The target is the lasso peptide biosynthesis B2 protein from Rhodobacterales, possibly one domain of it.

Target sequence: MRALTLLKQPARRRRLVAEALRELLRAWWTVRFKPFRSYAGDLGHAHAGAHSTTDLHGDLELLRDVKWAIGAVNRTFFGRFTCLMQGMAGKAMLNRRGVENTLILGAKMNRAGEGSDAEGMAAHAWLNVGPVVLLGGEAMAGYVPVTSYHSARPVEV

Starting minibinder sequence: SEELKRLFKEYAEELEKVFKQGLKESGLSPEKKEELLKEALRELREANEEYVDKQGPTEEAYEKFKKEALARIVRLMIKPLPDSDFFKRRFHN

In silico complex, binder last:
């Protein structure tokens, strides 16, 4: 999304773009320079496979705006943020607002003749809010869920 | 059938190769690599027993085996491979 188009957006979306930029840069730095084990515990409660929840608790307009903001920043950077980085950024934004979410990591084995590196394995990350796949749903087909990281709504104390 | 039995074996061999590449890139000691490889091979045998030996070599069992074996192997990569870029490099946009 171009800078001129951003100026025409509501103030909430402009603030979310600034937050998404910060969270994507933080995720990029984290993934680039830190071992996965050092930040995996910050992603939430780990579950084998895909952890599912059925309830959508949240402002649907907020969810749409978060998805849009992450997409806008990623397009501005020519698609340089990976699905893992986008999922981590979305999760951080939702956690700050107390929105229950699950980041799912999946894998698949590539067919012979696909890709020259990685010896036939690919990974994907997608972010769910209840039954909705907020981020990464377009590319998740064929991936087997391996582990997921669930962030619950804050418990009233 | 023999075709399905061959497919189970080939898939397990492909997973073992991917895991070995992850170990190669891990920087772990040879002793730790051997320990993890033994654990990976155990996971593959257990998946084969659970989904294939008990159910027979069917297309349904093959599909279940593939999913479970892959998930088990990747979970081993995620937990014990402390600083490997191997897994992170497989993510894309």
């Amino acid at each position: 999304m171009r800078a001129l188009t951003l100026l025409k957006q509501p103030a909430r979306r402009r603030r979310l773009v600034a937050e998404a930029l910060r969270e994507l840069l933080r995720a990029w730095w984290t993934v680039r320079f830190k071992p996965f084990r050092s930040y995996a515990g910050d992603l939430g409660h780990a579950h084998a496979g895909a952890h599912s929840t059925t309830d959508l608790h949240g402002d649907l307009e907020l969810l749409r705006d978060v998805k849009w903001a992450i997409g806008a920043v990623n397009r501005t950077f020519f698609g340089r943020f990976t699905c893992l980085m986008q999922g981590m950024a979305g999760k951080a934004m939702l956690n700050r607002r107390g929105v229950e979410n699950t980041l799912i990591l999946g894998a698949k084995m590539n067919r012979a003749g696909e890709g020259s590196d990685a010896e036939g394995m690919a990974a994907h990350a997608w972010l769910n809010v209840g039954p909705v796949v907020l981020l990464g749903g377009e590319a998740m087909a064929g991936y087997v869920p391996v582990t997921s990281y669930h962030s619950a709504r804050p418990v009233e104390v | 059938s023999e075709e399905l039995k061959r497919l189970f074996k080939e898939y397990a061999e492909e997973l073992e190769k991917v895991f070995k590449q992850g170990l190669k890139e891990s920087g772990l000691s040879p002793e730790k690599k051997e320990e993890l490889l033994k654990e990976a091979l155990r996971e593959l045998r257990e998946a084969n027993e659970e989904y294939v030996d008990k159910q027979g070599p069917t297309e349904e069992a093959y599909e279940k085996f593939k999913k479970e074996a892959l998930a088990r192997i990747v979970r081993l990569m995620i937990k014990p491979l402390p600083d490997s870029d191997f897994f992170k490099r497989r993510f894309h946009n």

All structures and outcomes here are computed by a predictive model, not measured, and real binding may differ.

## Candidate 1

Ile78, in the binder's third helix, packs against target Phe36. What does p.Ile78Val, which removes a single carbon, do to the starting design, our first parent?

Prediction: The candidate is far inferior by the score, and the parent stays. Val78 still touches Phe36, so the contacts hardly explain the drop. Perhaps the shorter side chain fills the space less snugly.

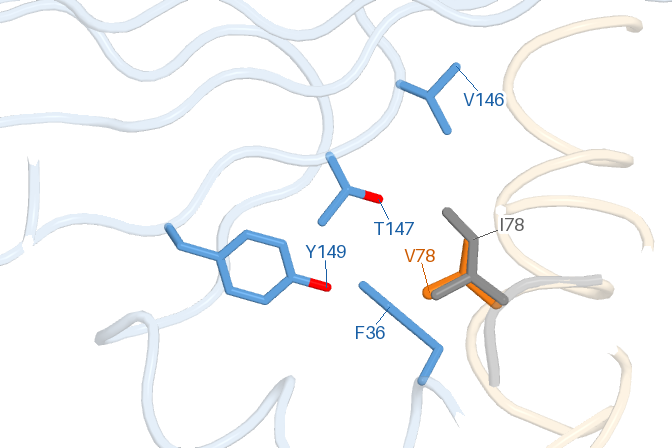
p.Ile78Val near target Phe36, Val146, Thr147 and Tyr149, with the old side chain gray, the new one orange and the target's residues blue. The close-ups each come from a single predicted structure, whose polar contacts are dashed; a bond that most other predictions lack is treated as absent in the text.

## Candidate 2

In the binder, Val18 of the first helix lies on target Met109 and Met121, loop residue Leu28 has no steady target contact, and Ile78 meets target Phe36. How does p.Val18Gln/p.Leu28Ala/p.Ile78Leu fare?

Prediction: It is about level with the parent and is set aside. Gln18 keeps both methionines and adds target Gly120, Ala28 stays clear, and Leu78 holds Phe36. Leucine may preserve bulk that valine lacks.

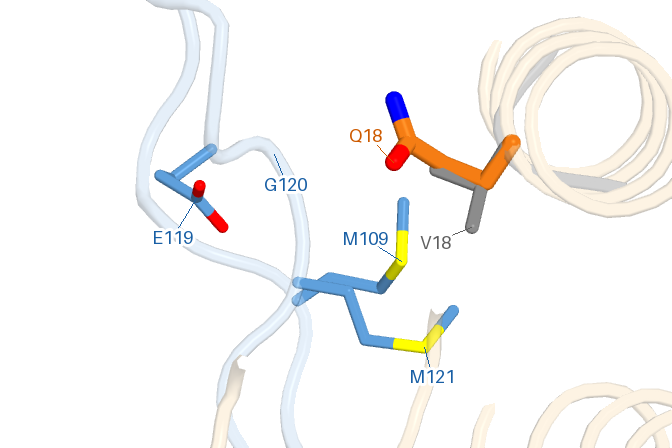
p.Val18Gln beside target Met109, Gly120 and Met121.

## Candidate 3

In the binder's fourth helix, Phe87 rests on target Leu105, Met121 and Ala123, and Lys88 hydrogen-bonds to the target backbone at Val31 and Lys34. Phe91 sits among target Cys83, Leu84, Leu105 and Ala123 through Ala125. What follows from p.Phe87Leu/p.Lys88His/p.Phe91Tyr?

Prediction: By the score, this is far inferior. Leu87 loses Leu105, and His88 trades its hydrogen bonds for packing on target Phe36. Tyr91 keeps its neighbours but brings a hydroxyl into largely nonpolar surroundings. Any of these could contribute.

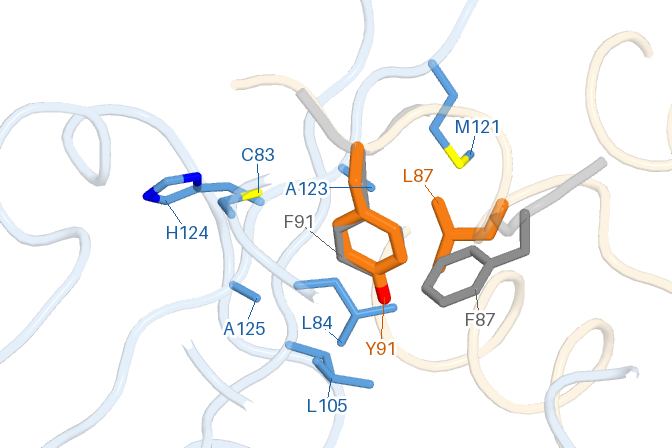
p.Phe91Tyr and p.Phe87Leu among target Leu84, Leu105, Met121 and Ala123.

## Candidate 4

Binder Ile78 touches target Phe36, Lys79 grazes target Arg37, and Phe91 occupies the patch around target Leu84 and Leu105. Where does p.Ile78Trp/p.Lys79Gln/p.Phe91Asp lead?

Prediction: It leads to a far inferior score and a shifted pose. Trp78 extends to target Leu105 and Val146, and Gln79 still grazes Arg37, but Asp91 packs only on target Thr82. A charged carboxylate probably suits the greasy patch poorly, though the bulky tryptophan may share the blame.

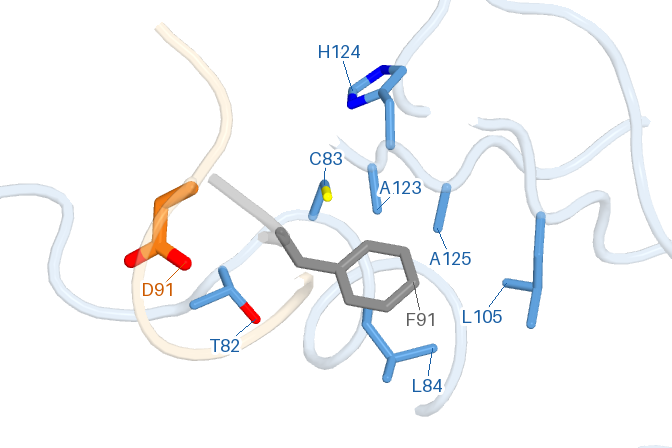
p.Phe91Asp with target Thr82, Leu84, Leu105 and Ala123.

## Candidate 5

Binder Leu15 packs on target Met109, and Phe86 on target Met121. Near the binder's end, His92 hydrogen-bonds to target Tyr143 and, backbone to backbone, to target Cys83. What comes of p.Leu15Tyr/p.Phe86Lys/p.His92Phe?

Prediction: The parent remains far superior by the score. Tyr15 keeps Met109, but binder Tyr11 and Leu70 lose it, and Lys86 has no steady partner. Phe92 exchanges its hydrogen bonds for packing on target Phe36, Leu84 and Leu105. Poorer cover of the two methionines is one plausible cause.

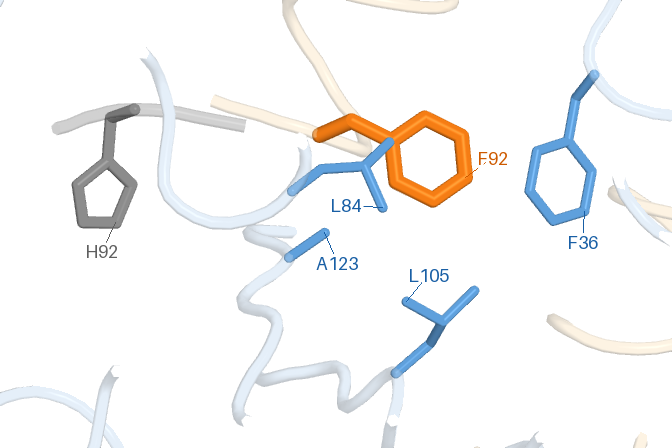
p.His92Phe near target Phe36, Leu84 and Leu105, with the old binder laid onto the new pose.

## Candidate 6

Binder Phe87 and Phe91 share target Leu105, while Arg90 lies along target Met121 to Ala123 and makes a backbone hydrogen bond with Ala123. How does p.Phe87His/p.Arg90Leu/p.Phe91Asp compare?

Prediction: It is inferior by the score, and the pose moves. His87 turns to target Phe36, and Asp91 barely reaches the target. Leu90 takes over part of Phe91's patch, including Leu84 and Leu105, which suggests that this surface favors nonpolar partners.

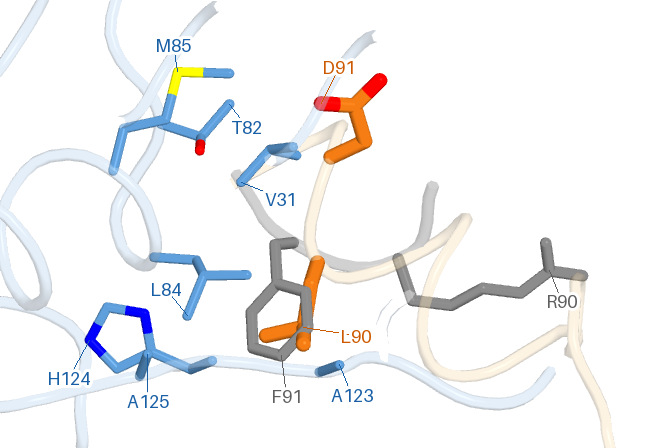
p.Arg90Leu and p.Phe91Asp near target Thr82, Leu84 and Ala123.

## Candidate 7

Binder Tyr11 packs on target Met109, Leu70 spans target Ala107 to Met109 and Val144, and loop residue Asp83 touches target Pro35. What is the effect of p.Tyr11Glu/p.Leu70Ile/p.Asp83Glu?

Prediction: The score marks it inferior. Glu11 only brushes Met109, Ile70 loses target Lys108, and Glu83 leaves Pro35 to graze target Arg37. A new salt bridge from binder Arg90 to target Glu119 apparently cannot offset the thinner packing.

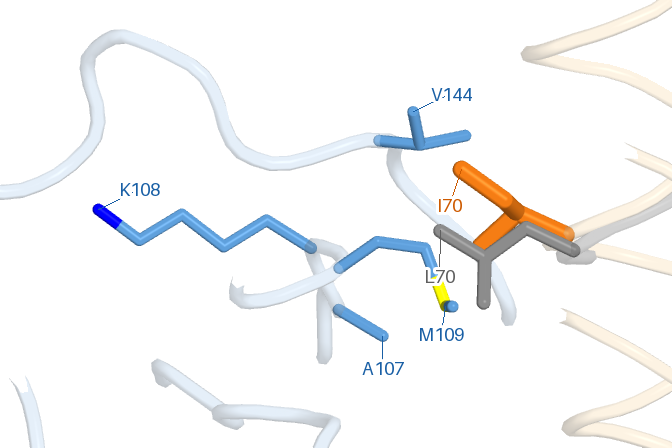
p.Leu70Ile against target Ala107, Lys108, Met109 and Val144.

## Candidate 8

Binder Arg75 packs on target Ala48 and Val146 and hydrogen-bonds to the latter's backbone. Leu28 is off the interface, and Ile78 meets target Phe36. Does p.Leu28Ala/p.Arg75Leu/p.Ile78Leu change anything?

Prediction: The score is essentially unchanged, so the parent stays. Leu75 retains only the packing on Val146, and Leu78 keeps Phe36. The arginine's hydrogen bond seems dispensable in this combination.

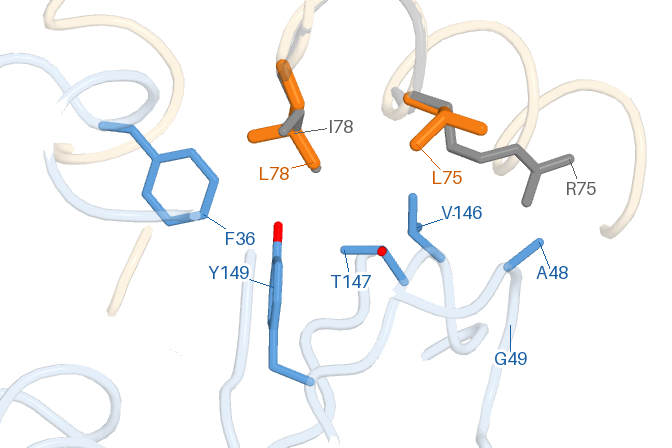
p.Ile78Leu and p.Arg75Leu near target Phe36, Ala48 and Val146.

## Candidate 9

Pro80, at the end of the binder's third helix, barely reaches target Arg37. What happens with p.Pro80Tyr?

Prediction: This candidate is superior by the score and becomes the parent. The backbone of Tyr80 hydrogen-bonds to Arg37, and binder Pro82 and Asp83 engage target Phe36, while Lys88 gives up its hydrogen bonds to the target. Removing proline's rigid ring may let the adjoining loop settle closer, so the gain need not come from tyrosine's side chain.

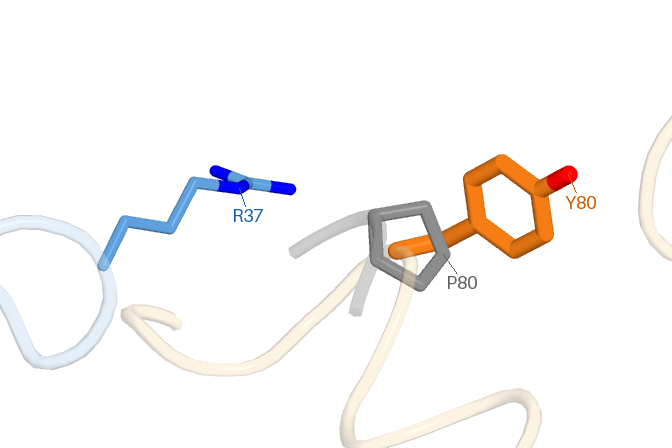
p.Pro80Tyr beside target Arg37.

## Candidate 10

In the new parent, binder Arg90 hydrogen-bonds to the backbone of target Asp117 and Ala118 and packs on Ala118 and Met121. His92 just grazes target Thr82, and Asp85 has no steady contact. How does p.Asp85Pro/p.Arg90His/p.His92Phe do?

Prediction: It roughly ties the parent and is not kept. His90 packs on target Glu119 and Met121, bonding to the methionine's backbone, Phe92 finds target Val31 and Leu84, and Pro85 stays clear. Gains and losses may cancel.

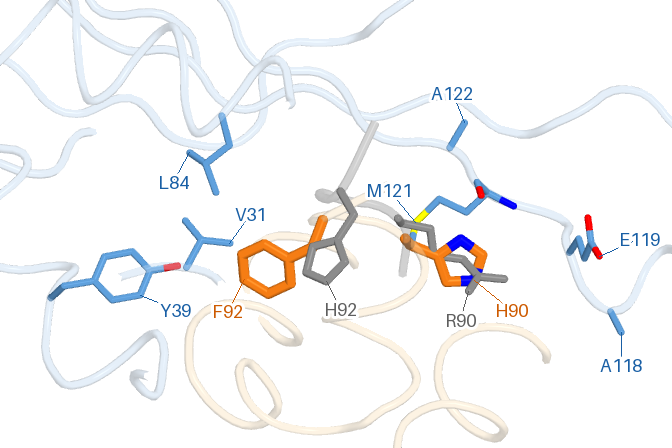
p.Arg90His and p.His92Phe near target Val31, Leu84, Glu119 and Met121.

## Candidate 11

Leu7 and Gly22, in the binder's first helix, make no steady target contact, and His92 only skims target Thr82. What does p.Leu7Lys/p.Gly22Ala/p.His92Leu bring?

Prediction: It brings a superior score, and all three edits are carried forward. Leu92 packs on target Phe36, while Lys7 and Ala22 remain off the interface. The nonpolar contact may help, as may alanine's greater liking for helices, but their shares cannot be separated.

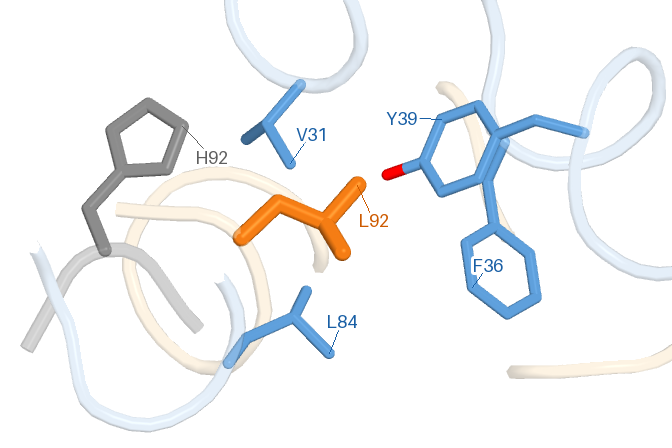
p.His92Leu near target Val31, Phe36, Tyr39 and Leu84, with the old binder laid onto the new pose.

## Candidate 12

Binder Met77 packs on target Met121, whereas Leu44 and Gln55, in the second helix, have no steady target partner. How does p.Leu44Ile/p.Gln55Glu/p.Met77Ile turn out?

Prediction: Superior by the score, it becomes the parent. None of the new side chains steadily touches the target, so any benefit is probably indirect. Binder Val74, Phe86 and Phe87 gain target Ala107, Met121 and Phe36 respectively, perhaps through repacking, although Asp83 and Phe91 lose some contacts.

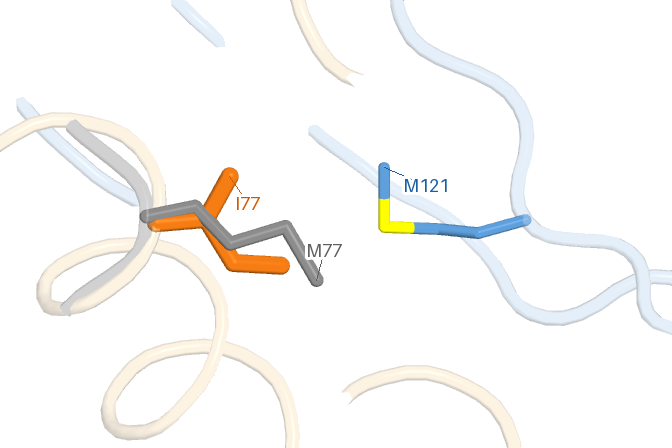
p.Met77Ile near target Met121.

## Candidate 13

Binder Tyr11 covers target Met109, Lys79 grazes target Arg37, and Pro82 packs on target Phe36 and Arg37. What about p.Tyr11Met/p.Lys79Phe/p.Pro82Gly?

Prediction: The candidate proves inferior by the score. All three new residues only brush those partners, and binder Phe86 loses target Met121. Reduced packing and a more flexible glycine loop may outweigh the hydrogen bonds that binder Asp83 gains.

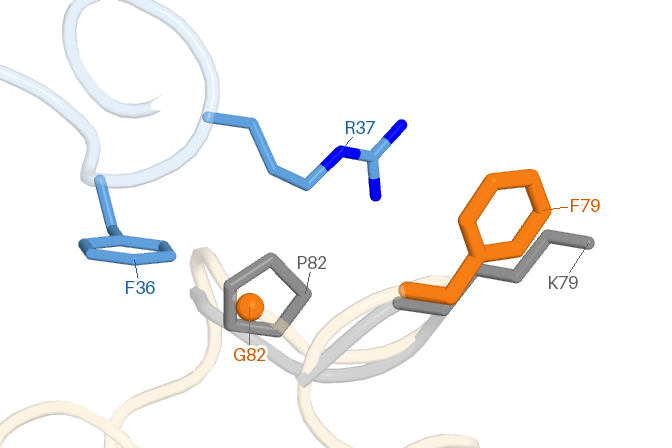
p.Pro82Gly and p.Lys79Phe beside target Phe36 and Arg37.

## Candidate 14

Binder Tyr11 packs on target Met109, which Glu14 barely reaches. Arg90 now rests on target Met121 and bonds to its backbone. Where does p.Tyr11Phe/p.Glu14Asn/p.Arg90Lys land?

Prediction: It lands about even with the parent, which stays. Phe11 keeps the packing, Asn14 remains marginal, and Lys90 preserves the Met121 contacts while adding a salt bridge to target Glu119. Since glutamate and methionine at position 11 both slip from Met109, the ring seems to matter more than its hydroxyl.

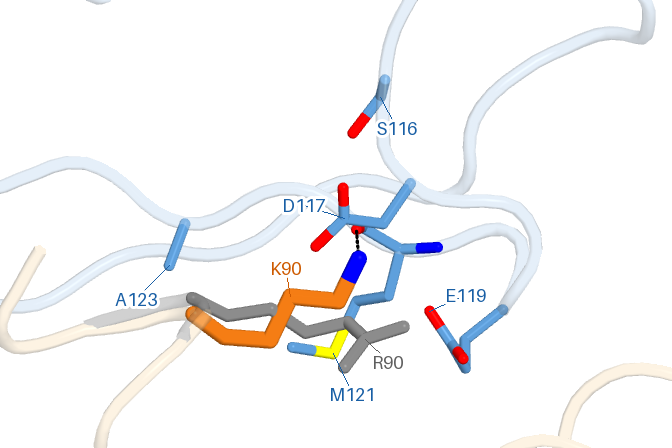
p.Arg90Lys near target Glu119 and Met121.

## Candidate 15

Binder Leu15 meets target Met109, Val74 sits on target Ala107 and Val146, and Phe86 touches target Met121. What results from p.Leu15His/p.Val74Leu/p.Phe86Leu?

Prediction: The result is far inferior by the score. Leu86 keeps Met121, and Leu74 swaps Ala107 for it. His15 loses Met109, as do binder Tyr11 and Val18, suggesting that the first helix comes away from its nonpolar support.

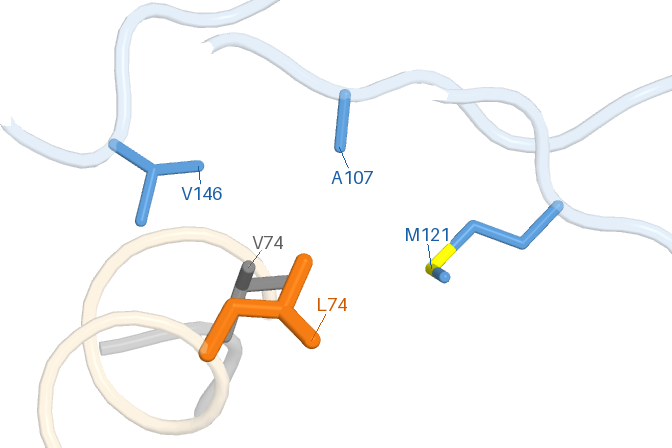
p.Val74Leu among target Ala107, Met121 and Val146.

## Candidate 16

Binder Lys67 packs on target Val144, Asp83 forms a salt bridge with target Arg37, and Leu92 now touches target Val31. How do the conservative swaps and lost charge of p.Lys67Ile/p.Asp83Glu/p.Leu92Ile play out?

Prediction: The score is inferior to the parent's. Ile67 keeps Val144, and Ile92 relocates to make backbone hydrogen bonds with target Cys83 and Ala123. Glu83 loses the salt bridge, and binder Tyr80 its bond to Arg37. The looser hold on that arginine may be the cost.

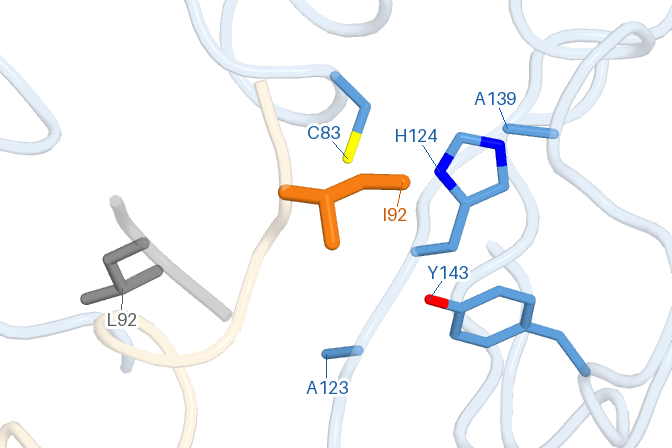
p.Leu92Ile near target Cys83, Ala123 and His124, with the old binder laid onto the new pose.

## Candidate 17

Binder Pro82 packs on target Phe36 and Arg37. What does the much larger side chain of p.Pro82Trp do?

Prediction: The score barely moves, and the edit is not kept. Trp82 holds both partners, but binder Tyr80 and Asp83 lose their polar links to Arg37. Either the broad ring compensates or those links count for little.

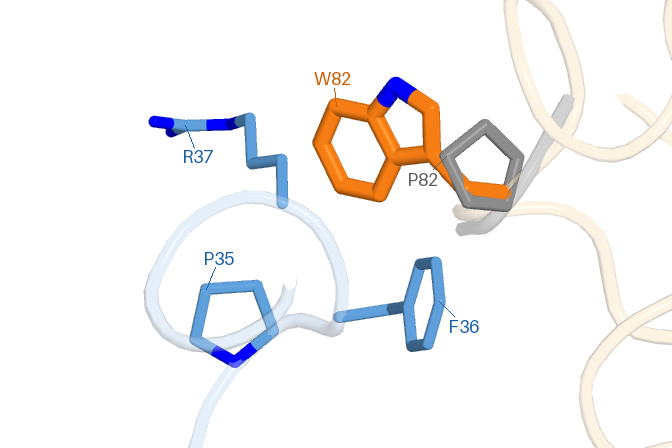
p.Pro82Trp beside target Pro35, Phe36 and Arg37.

## Candidate 18

Glu34, in the binder's second helix, has no steady target contact. Does reversing its charge with p.Glu34Lys matter?

Prediction: The two designs are comparable by the score, and the parent stays. Lys34 likewise makes no steady contact, which probably explains the indifference.

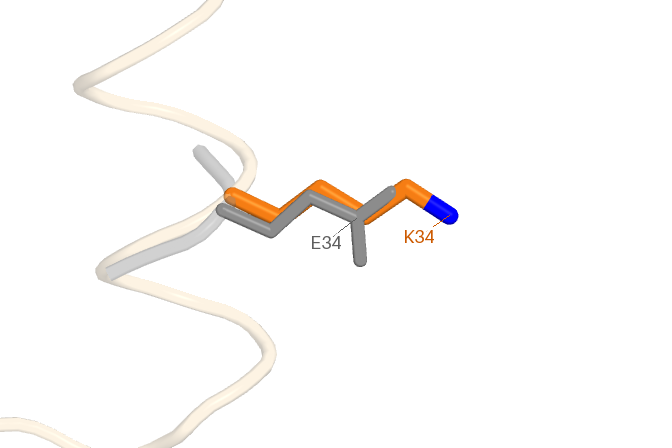
p.Glu34Lys, with no target residue close enough to be drawn.

## What the predictions favor

The best design is candidate 12, far superior to the start by the score and with a confidently predicted interface. It carries p.Leu7Lys/p.Gly22Ala/p.Leu44Ile/p.Gln55Glu/p.Met77Ile/p.Pro80Tyr/p.His92Leu.

Final sequence: SEELKRKFKEYAEELEKVFKQALKESGLSPEKKEELLKEALREIREANEEYVDKEGPTEEAYEKFKKEALARIVRLIIKYLPDSDFFKRRFLN

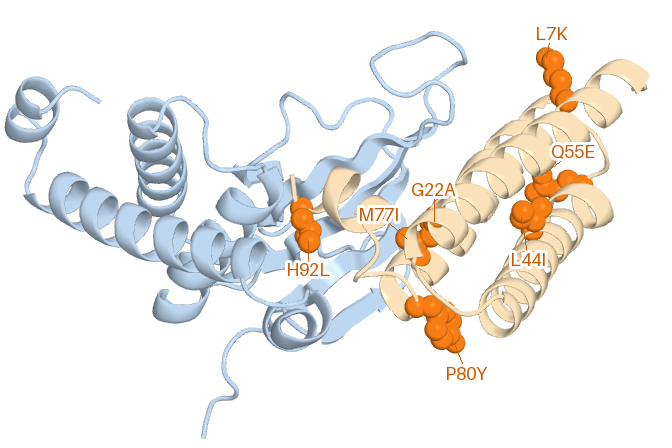
The whole final complex, with the target pale blue, the binder pale orange and side chains that differ from the start as orange spheres.

The predictions favor nonpolar cover of the target's strands, though most of the evidence comes from combined edits. Target Met109 is best served by an aromatic ring at binder position 11 and leucine at 15, supported by Val18 and Leu70. Binder Val74 fits against target Ala107 and Val146, and position 78 appears to need the size of isoleucine or leucine.

In the binder's fourth helix, phenylalanines at 86, 87 and 91 cover target Met121, Phe36, Leu105 and Ala123, with Leu92 on target Val31. Position 90 accepts arginine, lysine or histidine, each able to bond to the backbone of target Met121. Near target Phe36 and Arg37, the predictions favor tyrosine over proline at binder position 80, a side chain that packs at 82, and aspartate at 83.

They argue against valine at 78 and, less directly, against charged residues at 11, 86 or 91, glycine at 82, glutamate at 83 and anything that pulls the first helix off target Met109. Extra salt bridges or hydrogen bonds do not by themselves promise stronger predicted binding.